The target is a bacterial GIY-YIG domain-containing protein.

Target sequence: MYYFYILRCSDSSLYCGMTSNLEKRVGEHNSNSSKGAKYLRSKKPVVLVYSETFPDIKTAMNRELQIKRWTKDKKEALIKGDVELLKKL

Starting nanobody, numbered sequentially along its chain: EVQLLESGGGEVQPGGSLRLSCAASGFTFSSSGMSWYRQAPGKQREWVSTILDKGGTYYAESVKGRFTISRDNAKNTLYLQMSSLRAEDTAVYYCARAPKIGGIIDVNRADVWGQGTLVTVKP

Predicted starting complex, target first:
Amino acid sequence: MYYFYILRCSDSSLYCGMTSNLEKRVGEHNSNSSKGAKYLRSKKPVVLVYSETFPDIKTAMNRELQIKRWTKDKKEALIKGDVELLKKL
Amino acid sequence: EVQLLESGGGEVQPGGSLRLSCAASGFTFSSSGMSWYRQAPGKQREWVSTILDKGGTYYAESVKGRFTISRDNAKNTLYLQMSSLRAEDTAVYYCARAPKIGGIIDVNRADVWGQGTLVTVKP
């Protein structure tokens, strides 16, 4: 099982990631460990605002690549579940 | 038994204010993340705000600057102070407990829900 996820940072910015183990990976980001993303070190606390599950890594990777290039407004529409706004952006 | 009970809903004029309360029982409130959600007629339930167990607060863009989430751990009570209310804020408001994933609050999920309290902003 694979996950695409979005974290909201303390500065309101968004971080997108993909993992096979959501609990472990989010725990690494939340810890003082060097295993967490470097970008997040100065932007705690973070919260999980979005996730999707996939049966295979290829589909999860394609979704991450698709969404990473979206504007912040488009990502925010996804997080809200606002399908009509998402289509317009 | 885990229970959340909302109160404080009612009718208000545009520009008005209301304070919602949520009484919690059956779990360690002070160590839990807590959220407000709302559902307008014919719409999907949407996240409004979350307060972390340590006091950090997060808001949906549509309510930033107008709503304030707070908690009183001594009273096991969650609050939502709403000001500058608009017709679009008309909804049933739900108190919810947010689960943690990897020690981080997941604002898109709730493992416990209240029954809701109705807020109506008159046209």
């Amino acid at each position: 099982m694979y996950y695409f996820y979005i974290l909201r940072c303390s500065d309101s910015s968004l971080y997108c990631g993909m993992t096979s183990n959501l609990e472990k990976r989010v725990g690494e980001h939340n810890s003082n460990s060097s295993k967490g993303a470097k970008y997040l070190r100065s932007k705690k606390p973070v919260v999980l605002v979005y996730s999707e599950t996939f049966p295979d890594i290829k589909t999860a990777m394609n979704r991450e690549l698709q969404i990473k290039r979206w504007t912040k407004d488009k990502k925010e529409a996804l997080i809200k579940g606002d399908v009509e706004l998402l289509k317009k952006l | 038994e885990v229970q959340l009970l909302e109160s404080g809903g009612g009718e208000v004029q545009p520009g008005g204010s209301l304070r919602l309360s949520c009484a919690a029982s059956g779990f360690t409130f002070s160590s839990s993340g807590m959220s407000w959600y709302r559902q307008a007629p014919g719409k999907q339930r949407e996240w409004v705000s979350t307060i972390l167990d340590k006091g950090g607060t997060y808001y949906a863009e549509s309510v930033k600057g107008r709503f304030t989430i707070s908690r009183d751990n001594a009273k096991n009570t969650l609050y939502l102070q709403m000001s500058s209310l608009r017709a679009e804020d008309t909804a049933v408001y739900y108190c919810a407990r947010a689960p943690k994933i990897g020690g981080i609050i997941d604002v898109n999920r709730a493992d416990v829900w209240g029954q809701g309290t109705l807020v109506t902003v008159k046209p």

All structures and binding outcomes here are computed, and none has been tested by experiment.

## Round 1: N108F

Binder N108, in CDR3, rests against target V49 and hydrogen-bonds to its backbone. Which way does N108F move predicted binding relative to the starting design, our first reference?

Result: Downward. No reliable pose emerges. Losing the hydrogen bond may matter in this background.

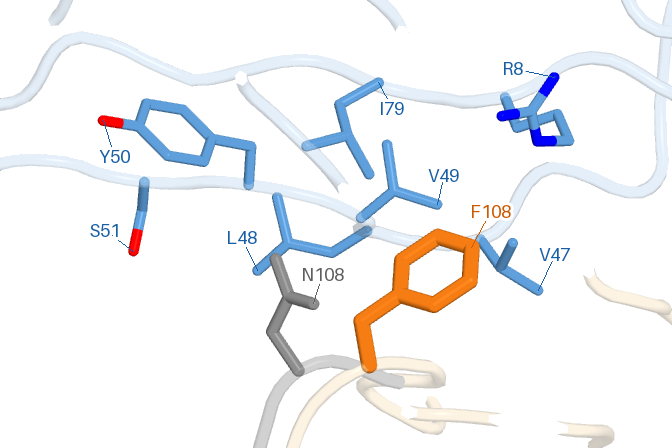
N108F laid onto the earlier pose, with the old side chain gray, the new one orange and target residues, including V49 and Y50, blue. These views use one predicted model apiece and draw its polar contacts as dashes; only those that persist from model to model count as bonds in the text.

## Round 2: G102D

Binder G102, in CDR3, grazes target E23, V26, G27 and N30. Does G102D diminish predicted binding?

Result: Yes. The variant cannot be placed with confidence. A side chain may crowd this target helix.

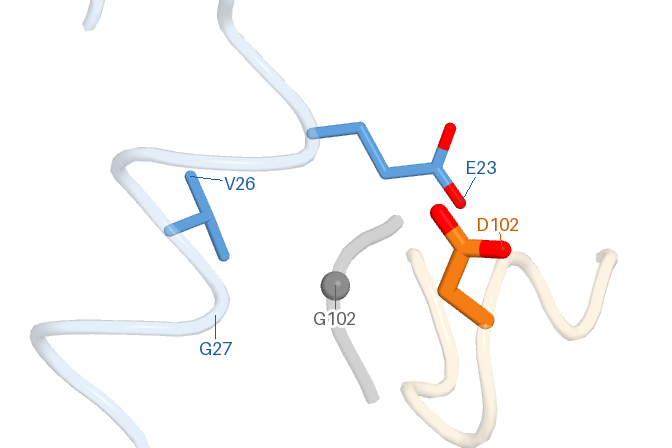
G102D overlaid on the earlier pose, beside target E23, V26 and G27.

## Round 3: L52M

Binder L52, in CDR2, lies against target P45. Is L52M predicted to be the better binder?

Result: No, predicted worse. The pose is uncertain, but branched leucine may fit the proline ring better than flexible methionine.

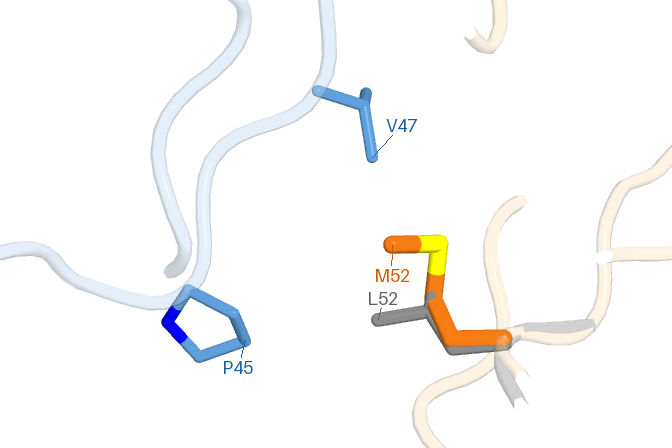
L52M overlaid on the earlier pose, beside target P45 and V47.

## Round 4: Y58F

Binder Y58, in CDR2, contacts target V47. Is Y58F expected to bind more tightly than the reference?

Result: Yes, and it becomes the reference. F58 touches target R8, P45, V46 and V47, suggesting that the ring settles better without its hydroxyl. Binder E61 gains salt bridges to target R8 and K72, though it also nears the like-charged E76.

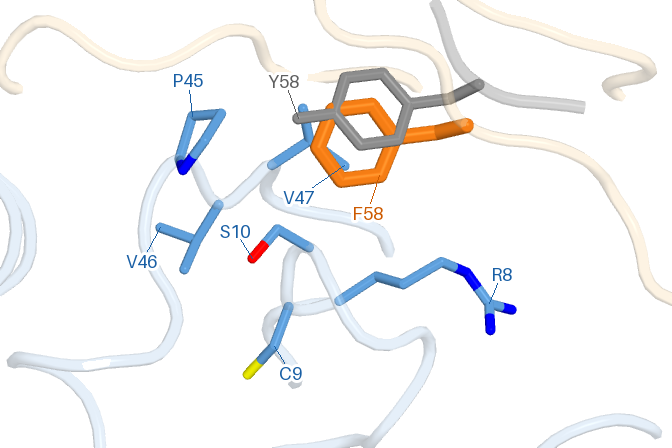
Y58F with target R8, P45, V46 and V47.

## Round 5: I104S

Binder I104, in CDR3, nestles among target V26, N30, V46, V47 and L48. In which direction does I104S shift predicted binding?

Result: Sharply downward. No dependable pose is found. Small, polar serine probably leaves this mostly hydrophobic pocket unfilled.

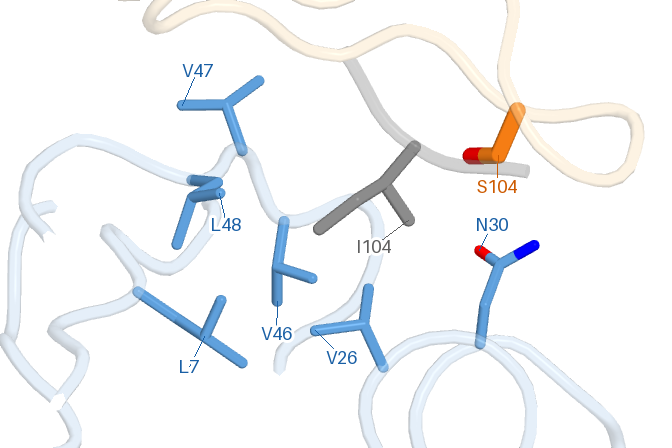
I104S overlaid on the earlier pose, among target V26, N30 and V46–L48.

## Round 6: I101V

Binder I101, in CDR3, leans on target L22 and E23. Is modelled binding diminished by I101V?

Result: Yes, diminished. Valine keeps both contacts, but binder I104 loses target L48. The shorter side chain may support the loop less well.

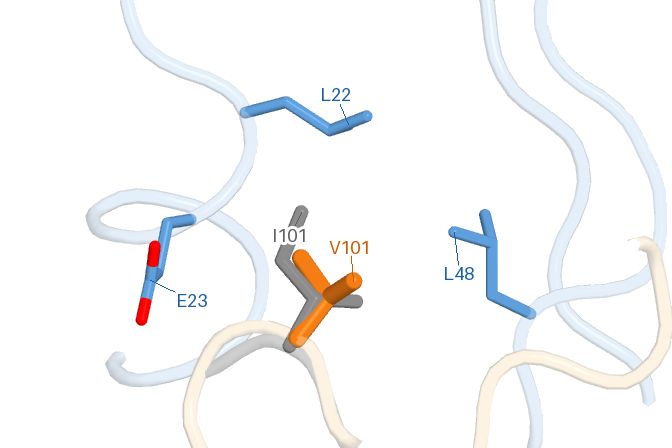
I101V with target L22, E23 and L48.

## Round 7: G103P

Binder G103, in CDR3, only brushes target N30 in the reference. Is G103P predicted to bind better?

Result: No, far worse, with no trustworthy pose. Proline restricts the backbone and removes its amide hydrogen, which may distort the loop beside target N30.

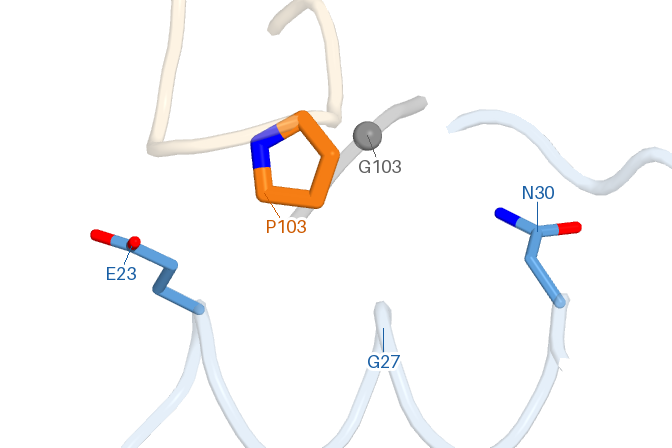
G103P with target E23, G27 and N30.

## Round 8: I104L

Binder I104 fills the pocket formed by target V26, N30 and V46–L48. Does I104L tighten predicted binding?

Result: No, it weakens it. Leucine reaches target L7 but gives up V47 and L48, and binder E61 loses its salt bridge to target R8. Shape appears to matter alongside hydrophobicity.

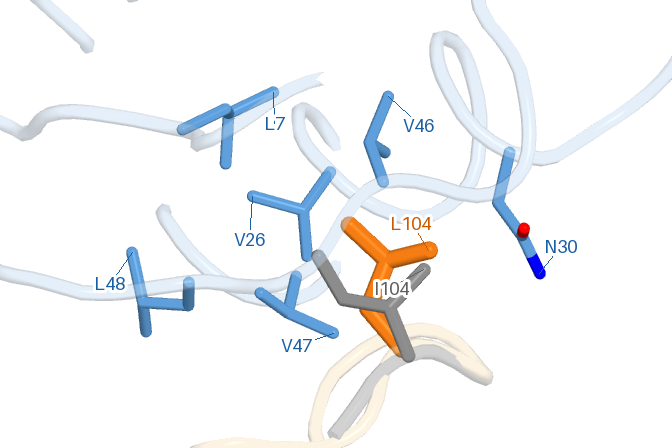
I104L with target L7, V26, N30 and V46–L48.

## Round 9: F58G

Binder F58 covers target R8 and P45–V47. Which way does predicted binding go with F58G?

Result: Steeply downward. The binder has no convincing placement, probably because a central packing surface disappears with the ring.

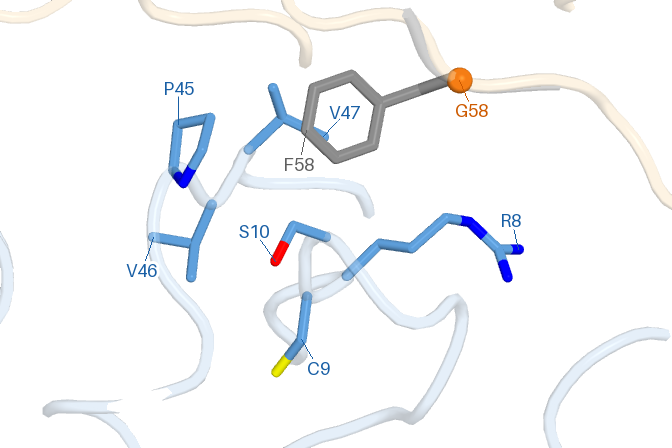
F58G overlaid on the earlier pose, beside target R8 and P45–V47.

## Round 10: I105Y

Binder I105, in CDR3, shares a backbone hydrogen bond with target L48. Does I105Y reduce predicted binding?

Result: No, it enhances it, and the replacement is kept. The bond persists, binder framework residue W47 meets target R8, and binder N108 loses its hydrogen bond to target V49. Tyrosine adds no contact of its own to explain the gain.

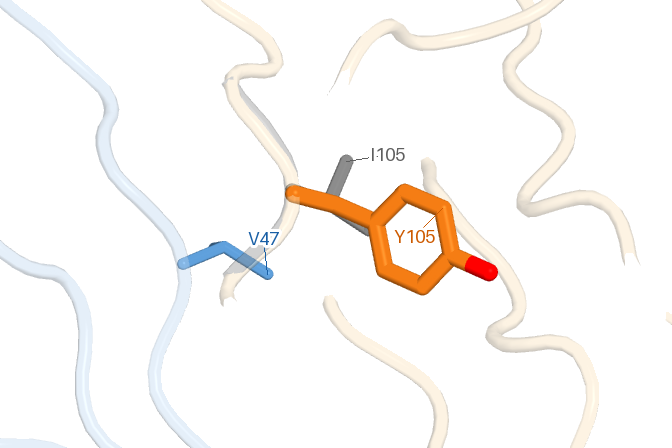
I105Y with target V47.

## Round 11: Y59P

Binder Y59, in CDR2, scarcely reaches target R8. Is Y59P predicted to be the better binder?

Result: Yes, and it becomes the reference. P59 makes no lasting target contact. Binder W47 shifts from target R8 to V49, and binder E61 loses its bridge to target K72. Proline may help indirectly by stiffening the backbone beside binder F58.

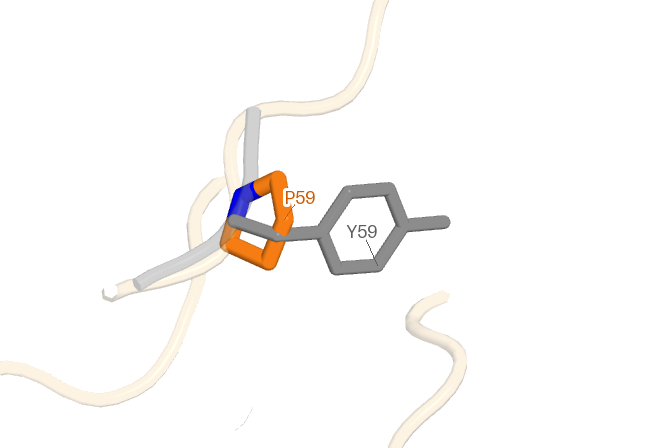
Y59P, with no target residue close enough to draw.

## Round 12: G102R

Binder G102 still skims target E23, V26, G27 and N30. Is G102R expected to bind more tightly than the reference?

Result: No, predicted binding is far weaker. Arginine forms a salt bridge with target E23, but among other shifts, binder I101 loses target L22 and E23. Since both charges fare badly here, limited room is the likelier cause.

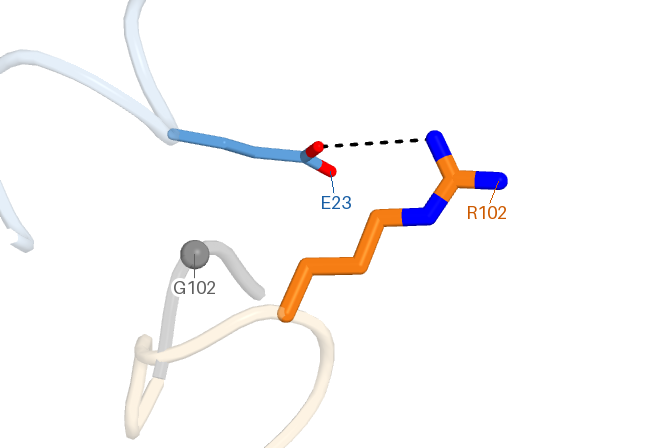
G102R beside target E23, with the old binder laid onto the new pose.

## Round 13: N108F

Binder N108 now touches target V49 without a hydrogen bond. Which way, if any, does N108F move predicted binding in this background?

Result: No clear change, so the reference stays. F108 contacts target V49 and Y50 and pairs its backbone with L48, while binder R109 hydrogen-bonds to target S51. Unlike in round 1, asparagine has no bond to forfeit, which may explain the tolerance.

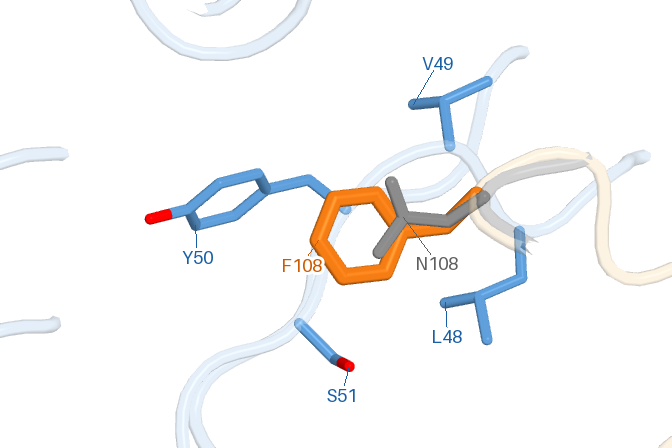
N108F with target L48, V49, Y50 and S51.

## Round 14: P99V

Binder P99, in CDR3, has no consistent contact with the target. Is predicted binding diminished by P99V?

Result: No, it is enhanced, and V99 is carried forward. Valine makes no steady contact either, and binder N108 stops packing against target V49. The contacts do not explain the gain, though removing proline may let the loop relax.

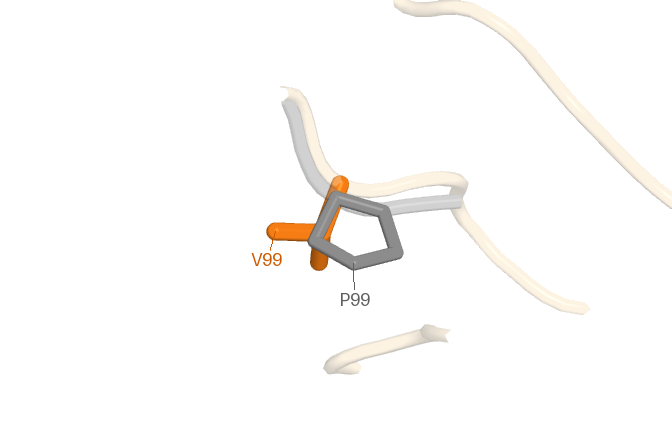
P99V, with no target residue near enough to show.

## Round 15: V107I

Binder V107, in CDR3, sits against target V47 and V49 and pairs its backbone with L48. Is V107I predicted to bind better?

Result: No, predicted comparable, so valine stays. Isoleucine keeps those interactions, while binder W47 loses target V49. The extra carbon seems to fit without adding anything.

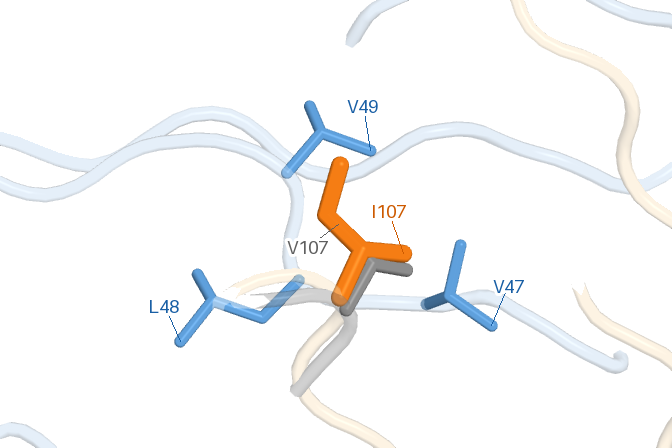
V107I with target V47, L48 and V49.

## Round 16: D106V

Binder D106, in CDR3, rests on target L48. Does D106V tighten modelled binding?

Result: No, it is far weaker. Valine still touches target L48, but binder I104 no longer does. Binder G103 loses its backbone hydrogen bond to target N30, and binder W47 loses target V49. Aspartate may maintain a loop shape that branched, nonpolar valine disturbs.

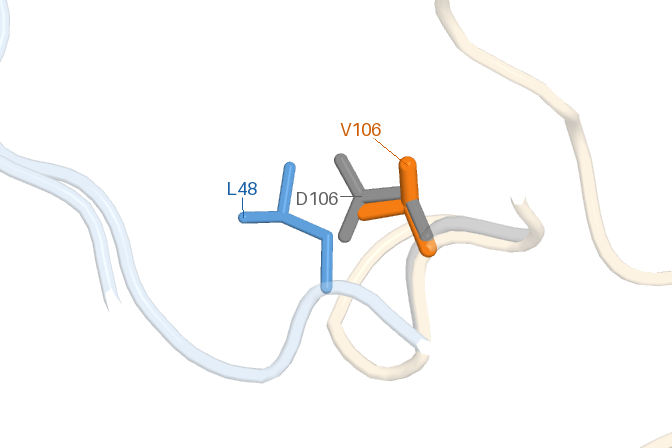
D106V with target L48.

## Round 17: N108D

In the current reference, binder N108 again hydrogen-bonds to the backbone of target V49. In which direction does N108D move predicted binding?

Result: Downward. D108 only grazes target V49, although binder V107 gains packing against target L48. Aspartate's negative charge, or its side chain's inability to donate a hydrogen bond, may be responsible.

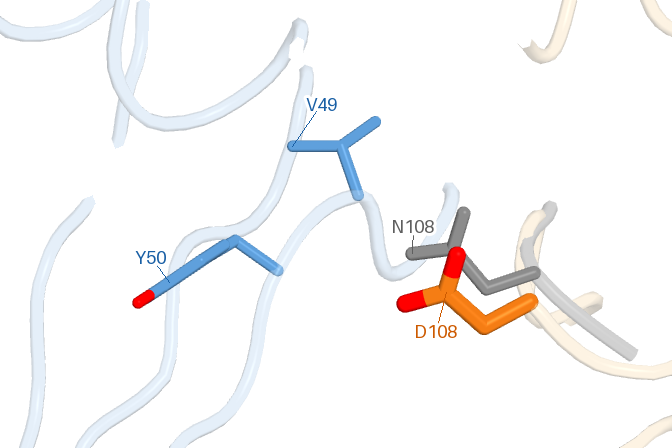
N108D with target V49 and Y50.

## What the predictions favor

The best design carries Y58F/Y59P/P99V/I105Y and is predicted to bind far better than the start.

Final sequence: EVQLLESGGGEVQPGGSLRLSCAASGFTFSSSGMSWYRQAPGKQREWVSTILDKGGTFPAESVKGRFTISRDNAKNTLYLQMSSLRAEDTAVYYCARAVKIGGIYDVNRADVWGQGTLVTVKP

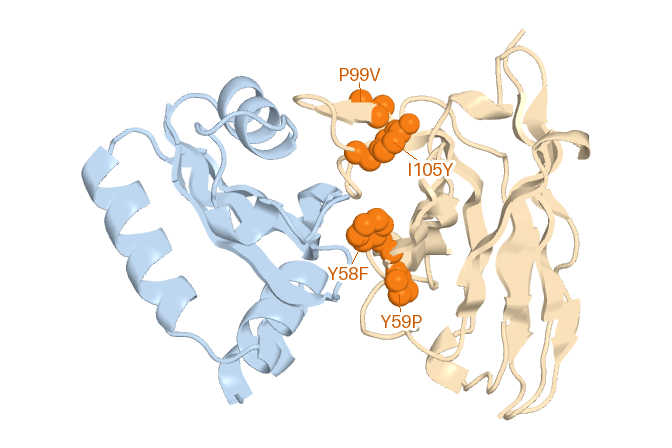
The final complex, with the target pale blue, the binder pale orange and side chains that differ from the start as orange spheres.

The predictions favor a binder that pairs its CDR3 backbone, at positions 105 and 107, with the target strand at L48 and surrounds that pairing with well-fitted hydrophobic side chains. Binder F58 covers target R8 and P45–V47, and binder I104 fills the pocket between helix and strand. Binder L52, I101 and either valine or isoleucine at 107 extend the packing. From the framework, W47 touches target V49, E61 forms a salt bridge with target R8, and K64 hydrogen-bonds to target S12, though none of the three is varied here.

Loop shape appears to matter too. The models prefer glycine at binder positions 102 and 103 beside the target helix, aspartate at 106, and P59, V99 and Y105, whose benefits seem indirect. Position 108 suits asparagine and tolerates phenylalanine in one background.

The largest predicted losses come from stripping the hydrophobic side chain at binder position 58 or 104, or placing arginine at 102, proline at 103 or valine at 106. Aspartate at 102 or 108 is also disfavored, as are even the conservative replacements L52M, I101V and I104L.